Q: The target is a Roadblock/LAMTOR2 domain-containing protein from Rubrobacteraceae: MAEGGATGGVGELEGVLENLRALSGEVTTAAVLSGDGEIRGSTLPPGVDRERYAAMLAALAGIARRISRENGGSGFVQVRIREEGGYVLLVGLEGGETLAATTGPDARVGLVLYDMRNVRAEIKRILGTGDGDSGDEASEIGGPGERKQ

The starting design is a 65-residue minibinder: MVRYRFTFAGAEIEIEPKDAKHHDIERAEAILEKHFASLKDVLGSLGPEDEEAYFREIVRLLRSA

Predicted starting complex, target first:
Amino acid sequence: MAEGGATGGVGELEGVLENLRALSGEVTTAAVLSGDGEIRGSTLPPGVDRERYAAMLAALAGIARRISRENGGSGFVQVRIREEGGYVLLVGLEGGETLAATTGPDARVGLVLYDMRNVRAEIKRILGTGDGDSGDEASEIGGPGERKQ
Amino acid sequence: MVRYRFTFAGAEIEIEPKDAKHHDIERAEAILEKHFASLKDVLGSLGPEDEEAYFREIVRLLRSA
């Protein structure tokens, strides 16, 4: 039977991330990091240690949140880290999640950040609405009670 | 729009915080300088010399994947 395609969401998320990478032309890697530090989806090639990559992203996002909180904020809208070889860019998502992208040194990071911000709504849709309802509908524990009143 | 800009371990860092309150520029700079001193705790490093090398390696590894 056809599953409809709305279940899981990870494959759809990785499609969005691949589109971001391809359309930008300047993004090397993209990933979505959960609030608890796990990668929800990414464009990472095979052979890259996803758990280690997630820990490194979590360290950077944590630094940015700490600096923001110490200055009266509640997290970050975006972060830009530039070094000799290129950029690491973070965009805040709802629920403490983070969209991350990396680029080379000549990237037009304002445009990359614009594209990253534009896909936030689609990422939120995939992660927040596609998975959240399935589990509750399967719980039918209170069967004996009548509630029609 | 509030943005915090600073340099750490040879990298230029800019953070646009969410819901930040505005303070005068001198106070904001002093706060940012103090948070550099605490970055090692966030990175998990135990020493100042280790935290810069640690940060540089993280950024390099993320970018080169």

Where do they meet?

A: The binder's second strand pairs with the target strand running from Val77 to Arg82. Its helices cover a hydrophobic target surface that includes Tyr53, Met56, Leu60 and Ile63. Every structure and outcome here is computed, and nothing about binding has been measured.

Q: What does I13S do in the pairing strand?

A: It ranks far worse. Binder Ile13 rests against target Ile81, whereas serine only grazes Arg80 and Ile81. The strand pairing probably needs hydrophobic side-chain support.

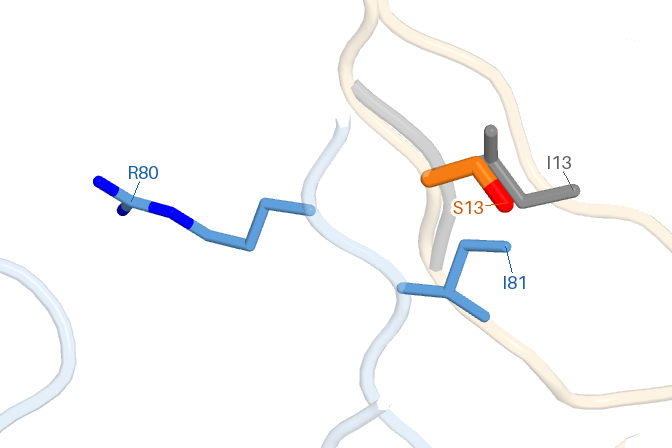
I13S beside target Arg80 and Ile81, with the old side chain gray, the new one orange and target residues blue. Here and below, any dashes link polar atoms that lie close in one sampled model; a bond that most other predictions lack is treated as absent in the text.

Q: How about Y4F/L39D/V42F?

A: The ranking is essentially unchanged, so the starting design stays. In the first strand, binder Phe4 keeps tyrosine's contact with target Asn71 and adds Ile67. In the first helix, binder Asp39 loses leucine's contact with target Ile63, and the new phenylalanine at 42 finds no steady partner. Gains and losses may cancel.

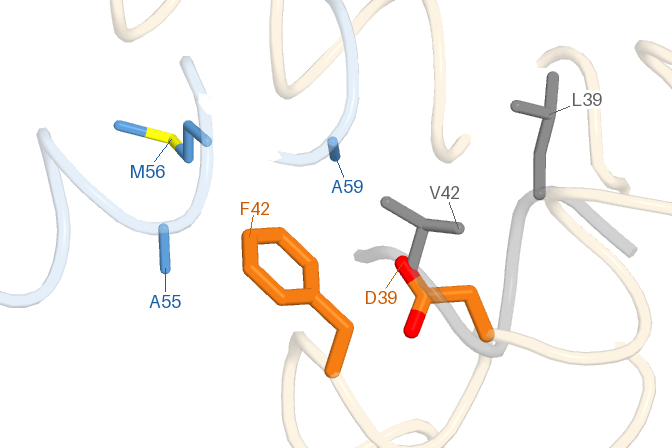
V42F/L39D near target Ala55, Met56 and Ala59, with the old binder laid onto the new pose.

Q: And A11V/A53L/I58L/R63I?

A: This ranks better, and all four edits carry forward. In the binder's second helix, Ile63 gives up arginine's salt bridge to target Glu83 and hydrogen bond to Gly85, but extends its contacts to Tyr87 and Val88. Binder Val11 settles against target Glu83, Leu58 still meets target Met56 and Leu60, and binder Leu53 makes no lasting contact. Broader nonpolar contact may help, though this trial isolates no edit.

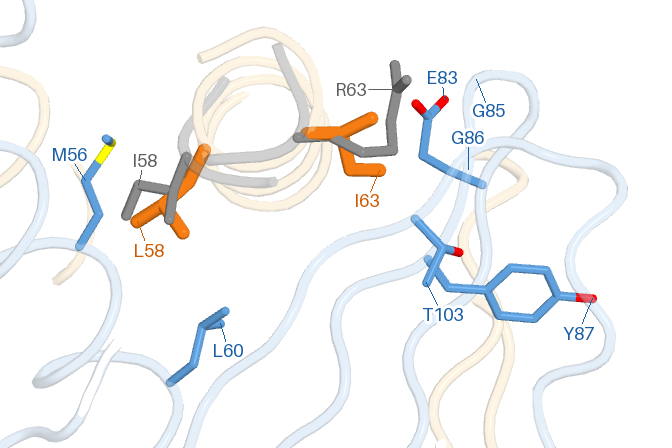
R63I/I58L with target Met56, Leu60, Glu83 and Tyr87.

Q: What happens with E16F/H22Y/R27H/L62Y?

A: It ranks worse than the best design so far. In the binder's loop, Tyr22 loses histidine's hydrogen bonds to target Asn71, and His27 loses arginine's salt bridge to target Glu70. Binder Phe16 preserves the strand pairing, while Tyr62 adds target Leu60 and Thr102 to its neighbors. The lost polar links may outweigh those additions.

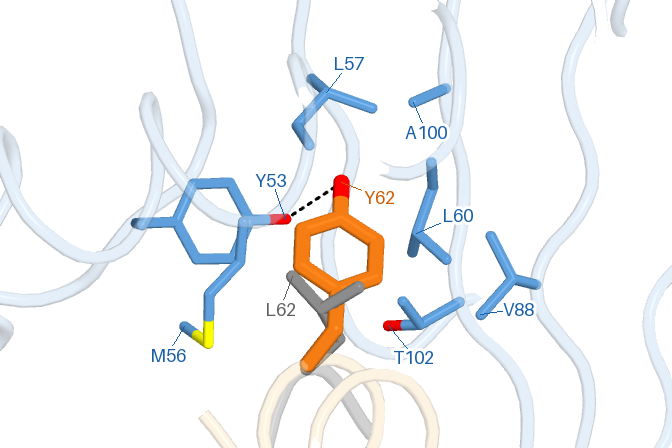
L62Y among target Tyr53, Met56, Leu57, Leu60, Val88 and Thr102.

Q: What about I63Q alone?

A: The calculation disfavors it. Glutamine keeps most of isoleucine's neighbors and hydrogen-bonds to the backbone of target Gly86, but links to target Glu70 and Arg52 disappear elsewhere. One new hydrogen bond may not repay the cost of partly burying an amide.

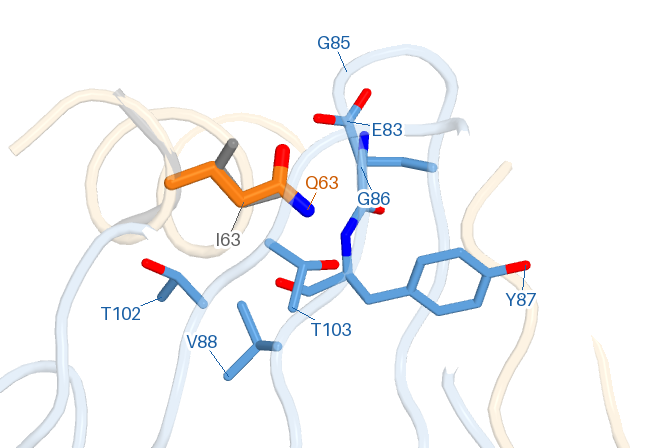
I63Q beside target Glu83, Gly86, Tyr87 and Val88.

Q: How does E16T/K18G/I31Q/F55E fare?

A: It ranks far worse. The binder cannot be placed reliably, so only the old contacts offer clues. Binder Glu16 and Lys18 make backbone hydrogen bonds to the target's strand and adjoining loop, Ile31 lies along the target helix around Ile67, and Phe55 covers target Leu60. Making those last two binder positions polar plausibly hurts, and glycine may loosen the loop.

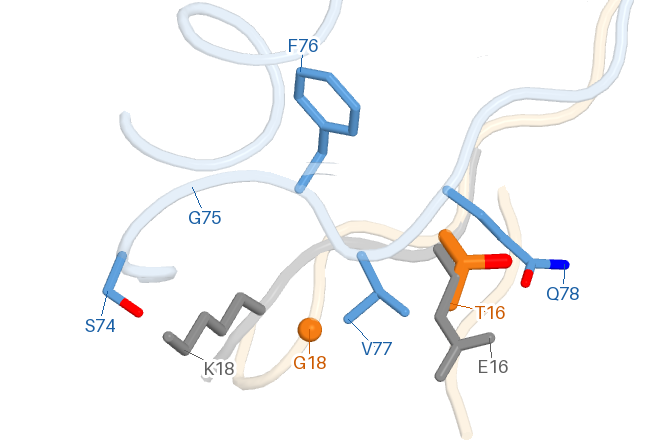
K18G/E16T with target residues Ser74 through Gln78.

Q: And Y4Q/F55L/L62F?

A: This is strongly disfavored. Binder Gln4 trades tyrosine's packing against target Ile67 and Asn71 for a hydrogen bond to Asn71. Binder Leu55 loses phenylalanine's contact with target Leu60, although Phe62 now reaches that residue and target Thr102. The binder's loop also loses backbone bonds to Asn71. Removing two aromatic rings may be costly, but the effects cannot be separated.

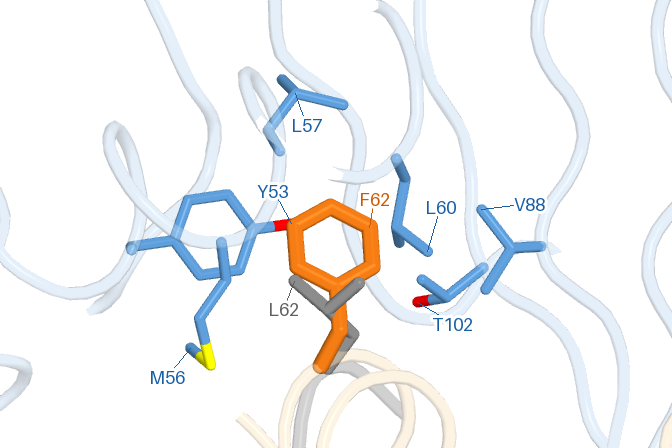
L62F among target Tyr53, Met56, Leu57, Leu60, Val88 and Thr102.

Q: What does I15V do?

A: The design ranks worse. Both side chains reach from the pairing strand to target Ala64 and Val79, so local contacts do not explain it. Valine may fill the space less fully, and elsewhere binder His22 loses its backbone pairing with target Asn71.

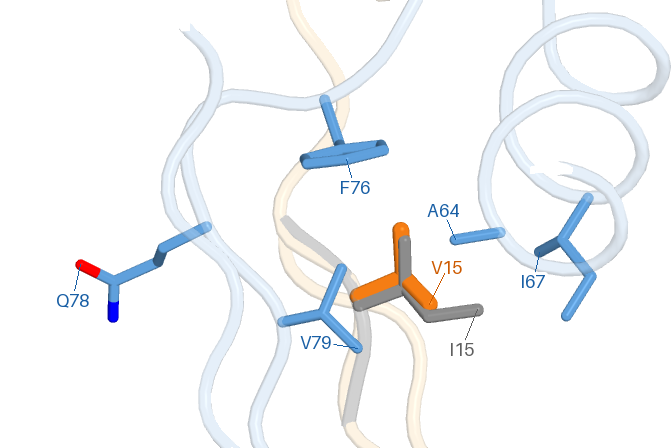
I15V near target Ala64, Ile67 and Val79.

Q: What comes of Y4F/P17A/R27K/I63R?

A: It ranks about level with the best design so far and is not kept. Binder positions 4 and 17 retain their partners, while Lys27 replaces a salt bridge to target Glu70 with a hydrogen bond to its backbone. Binder Arg63 recovers the salt bridge to target Glu83 but leaves Tyr87 and Val88. These exchanges may offset one another.

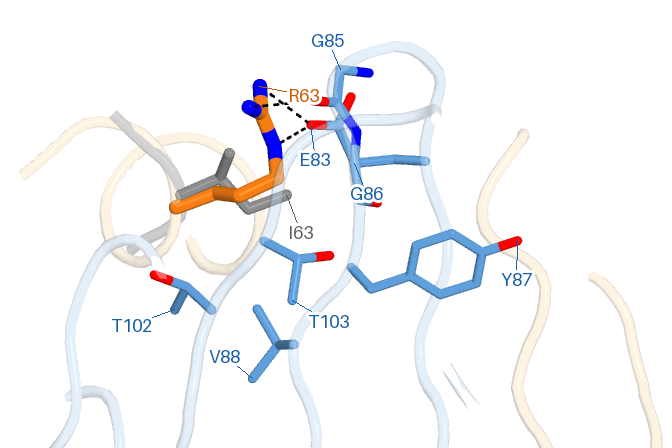
I63R beside target Glu83, Gly85, Tyr87 and Val88.

Q: How about V59Y in the second helix?

A: The calculation strongly disfavors it. Binder Val59 fits against target Ile81 and Glu83. Tyrosine leaves Ile81 and stretches toward target Gly85, Gly86 and Tyr87, while hydrogen bonds to target Arg52 and Tyr53 vanish elsewhere. The ring may be too bulky, shifting how the helices sit.

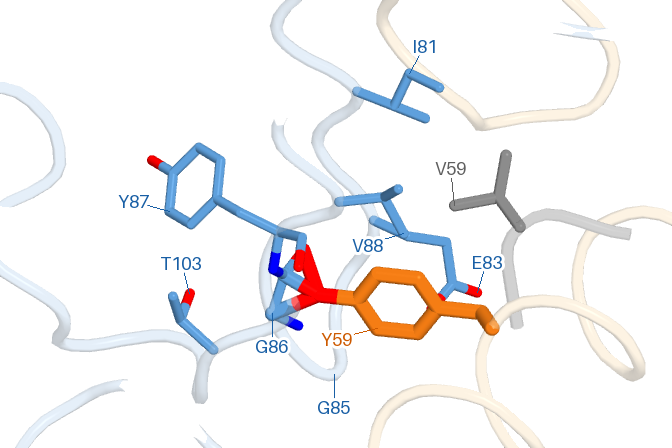
V59Y with target Ile81, Glu83, Gly85, Gly86 and Tyr87.

Q: And E16W in the pairing strand?

A: It is favored and becomes the best design so far. The backbone bonds to target Val77 and Gln78 persist, while the packing moves from Val77 to Gln78 and Arg80. Tryptophan's broad ring probably suits those long side chains, though contacts also shift elsewhere.

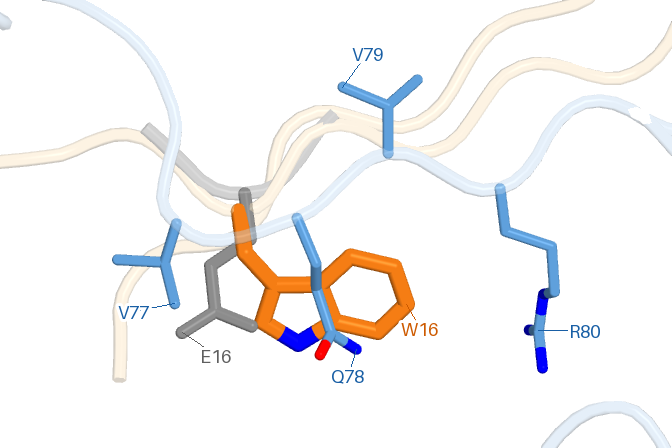
E16W alongside target Val77 through Arg80.

Q: What does I15V/W16E/L61Q do to that design?

A: It ranks far worse. Binder Val15 loses isoleucine's contact with target Ile67, and Glu16 gives up tryptophan's contact with target Arg80. Binder Gln61 stays against target Met56 and adds a hydrogen bond to Arg52. The earlier single edits suggest that both strand changes contribute to the drop.

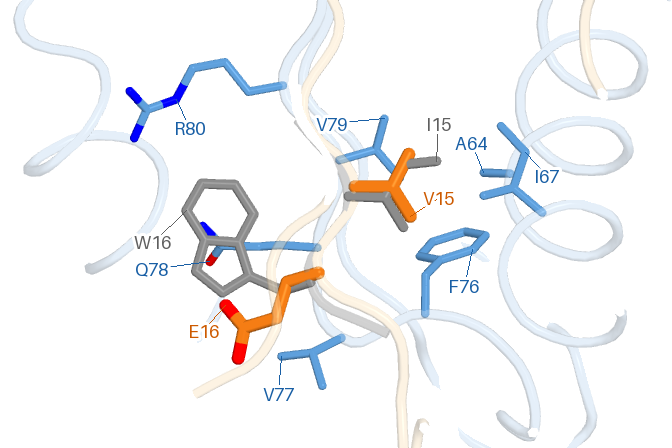
W16E/I15V near target Ala64, Ile67 and Val77 through Arg80.

Q: What about W16E/K34E/V42I?

A: This ranks better, and all three edits are kept. Binder Lys34 has no steady partner, but Glu34 forms a salt bridge with target Arg66. Binder Ile42 retains valine's contacts with target Ala55 and Met56 and adds a backbone hydrogen bond to Arg52. Position 16 again loses target Arg80, so the two first-helix edits together probably more than compensate.

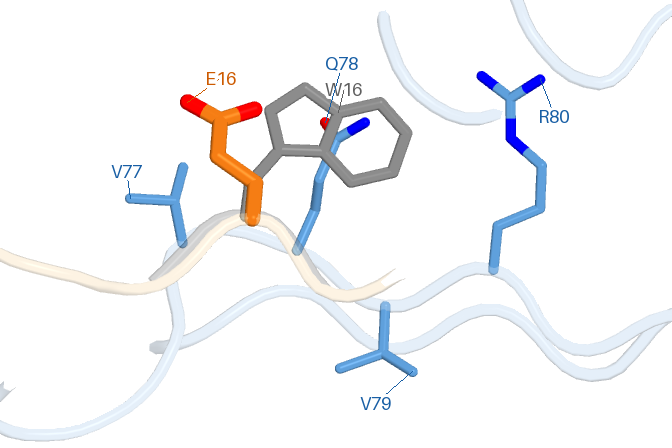
W16E alongside target Val77 through Arg80.

Q: How does I15V/I25P/L39I compare?

A: It is disfavored. Binder Val15 again falls short of target Ile67. Binder Pro25 loses a faint loop contact with that same residue, and Ile39 only brushes the target, as leucine does. The result fits the cost of I15V alone, although the other edits may contribute.

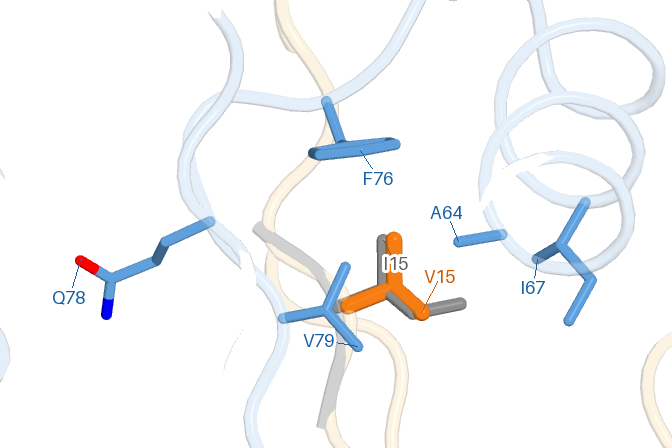
I15V with target Ala64, Ile67 and Val79.

Q: And I63R by itself?

A: It ranks far worse. Arginine makes its salt bridge to target Glu83 and hydrogen bond to Gly85, but loses Tyr87 and Val88, and binder Ile42 and Leu46 lose links to target Arg52. Nonpolar packing seems more valuable in this design. Since the same edit appears in an earlier neutral combination, its cost probably depends on the surrounding sequence.

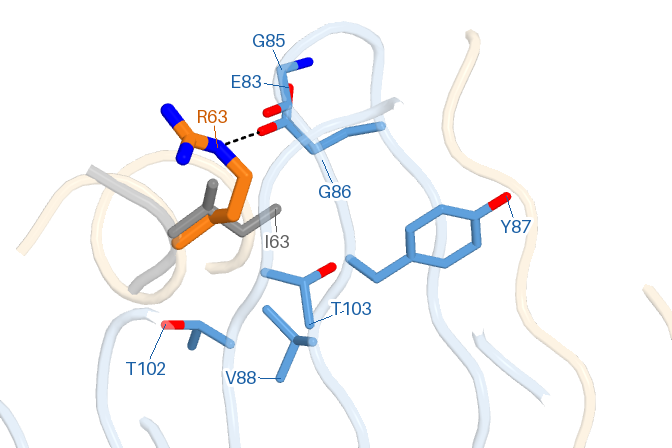
I63R near target Glu83, Gly85, Tyr87 and Val88.

Q: What does L61Q do alone?

A: The ranking hardly moves, and leucine stays. Both side chains touch target Met56, and glutamine adds a hydrogen bond to Arg52. Elsewhere, binder Leu46 loses contact with that arginine, and binder Arg60 loses a salt bridge to target Glu83. Position 61 appears to tolerate a polar side chain.

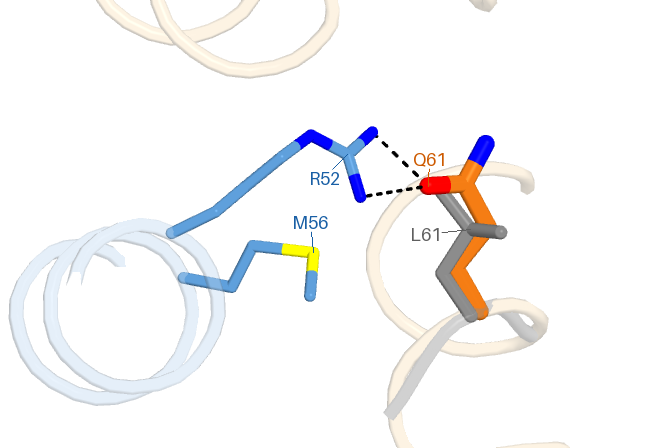
L61Q beside target Arg52 and Met56.

Q: Which design ranks best overall?

A: The one carrying A11V/K34E/V42I/A53L/I58L/R63I, with position 16 back at glutamate. It ranks far better than the start, and its interface is predicted with confidence. Its sequence is: MVRYRFTFAGVEIEIEPKDAKHHDIERAEAILEEHFASLKDILGSLGPEDEELYFRELVRLLISA

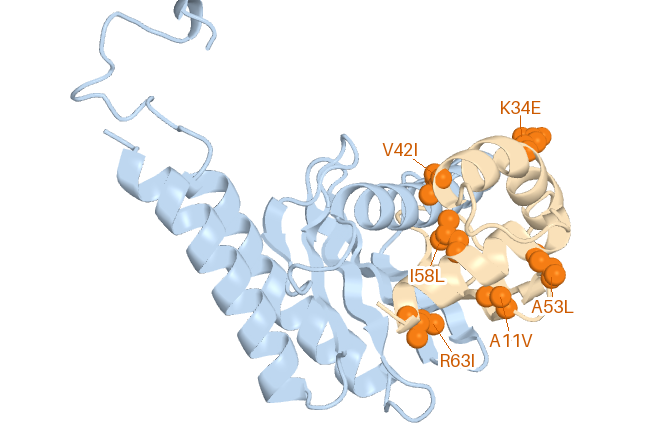
The whole final complex, with the target pale blue, the binder pale orange and side chains that differ from the start as orange spheres.

Q: What does this target want from a binder?

A: The predictions favor a strand that pairs through the backbones of binder residues 12, 14 and 16, supported by Ile13 against target Ile81 and Ile15 against target Ala64, Ile67 and Val79. Position 16 accepts glutamate, though tryptophan is favored in a direct comparison.

They also favor a hydrophobic helix face: binder Phe55, Leu58 and Leu62 around target Leu60, a compact Val59 by target Ile81, and binder Ile63 reaching target Tyr87 and Val88. In the first helix, Glu34 opposite target Arg66 and Ile42 against target Met56 are supported as a pair.

The single edits to avoid are serine at 13, valine at 15, tyrosine at 59, and glutamine or arginine at 63. Combined edits suggest, less firmly, keeping binder Phe55 and the loop's polar links to target Glu70 and Asn71. An added hydrogen bond or salt bridge is no assurance of better predicted binding when it costs hydrophobic contact.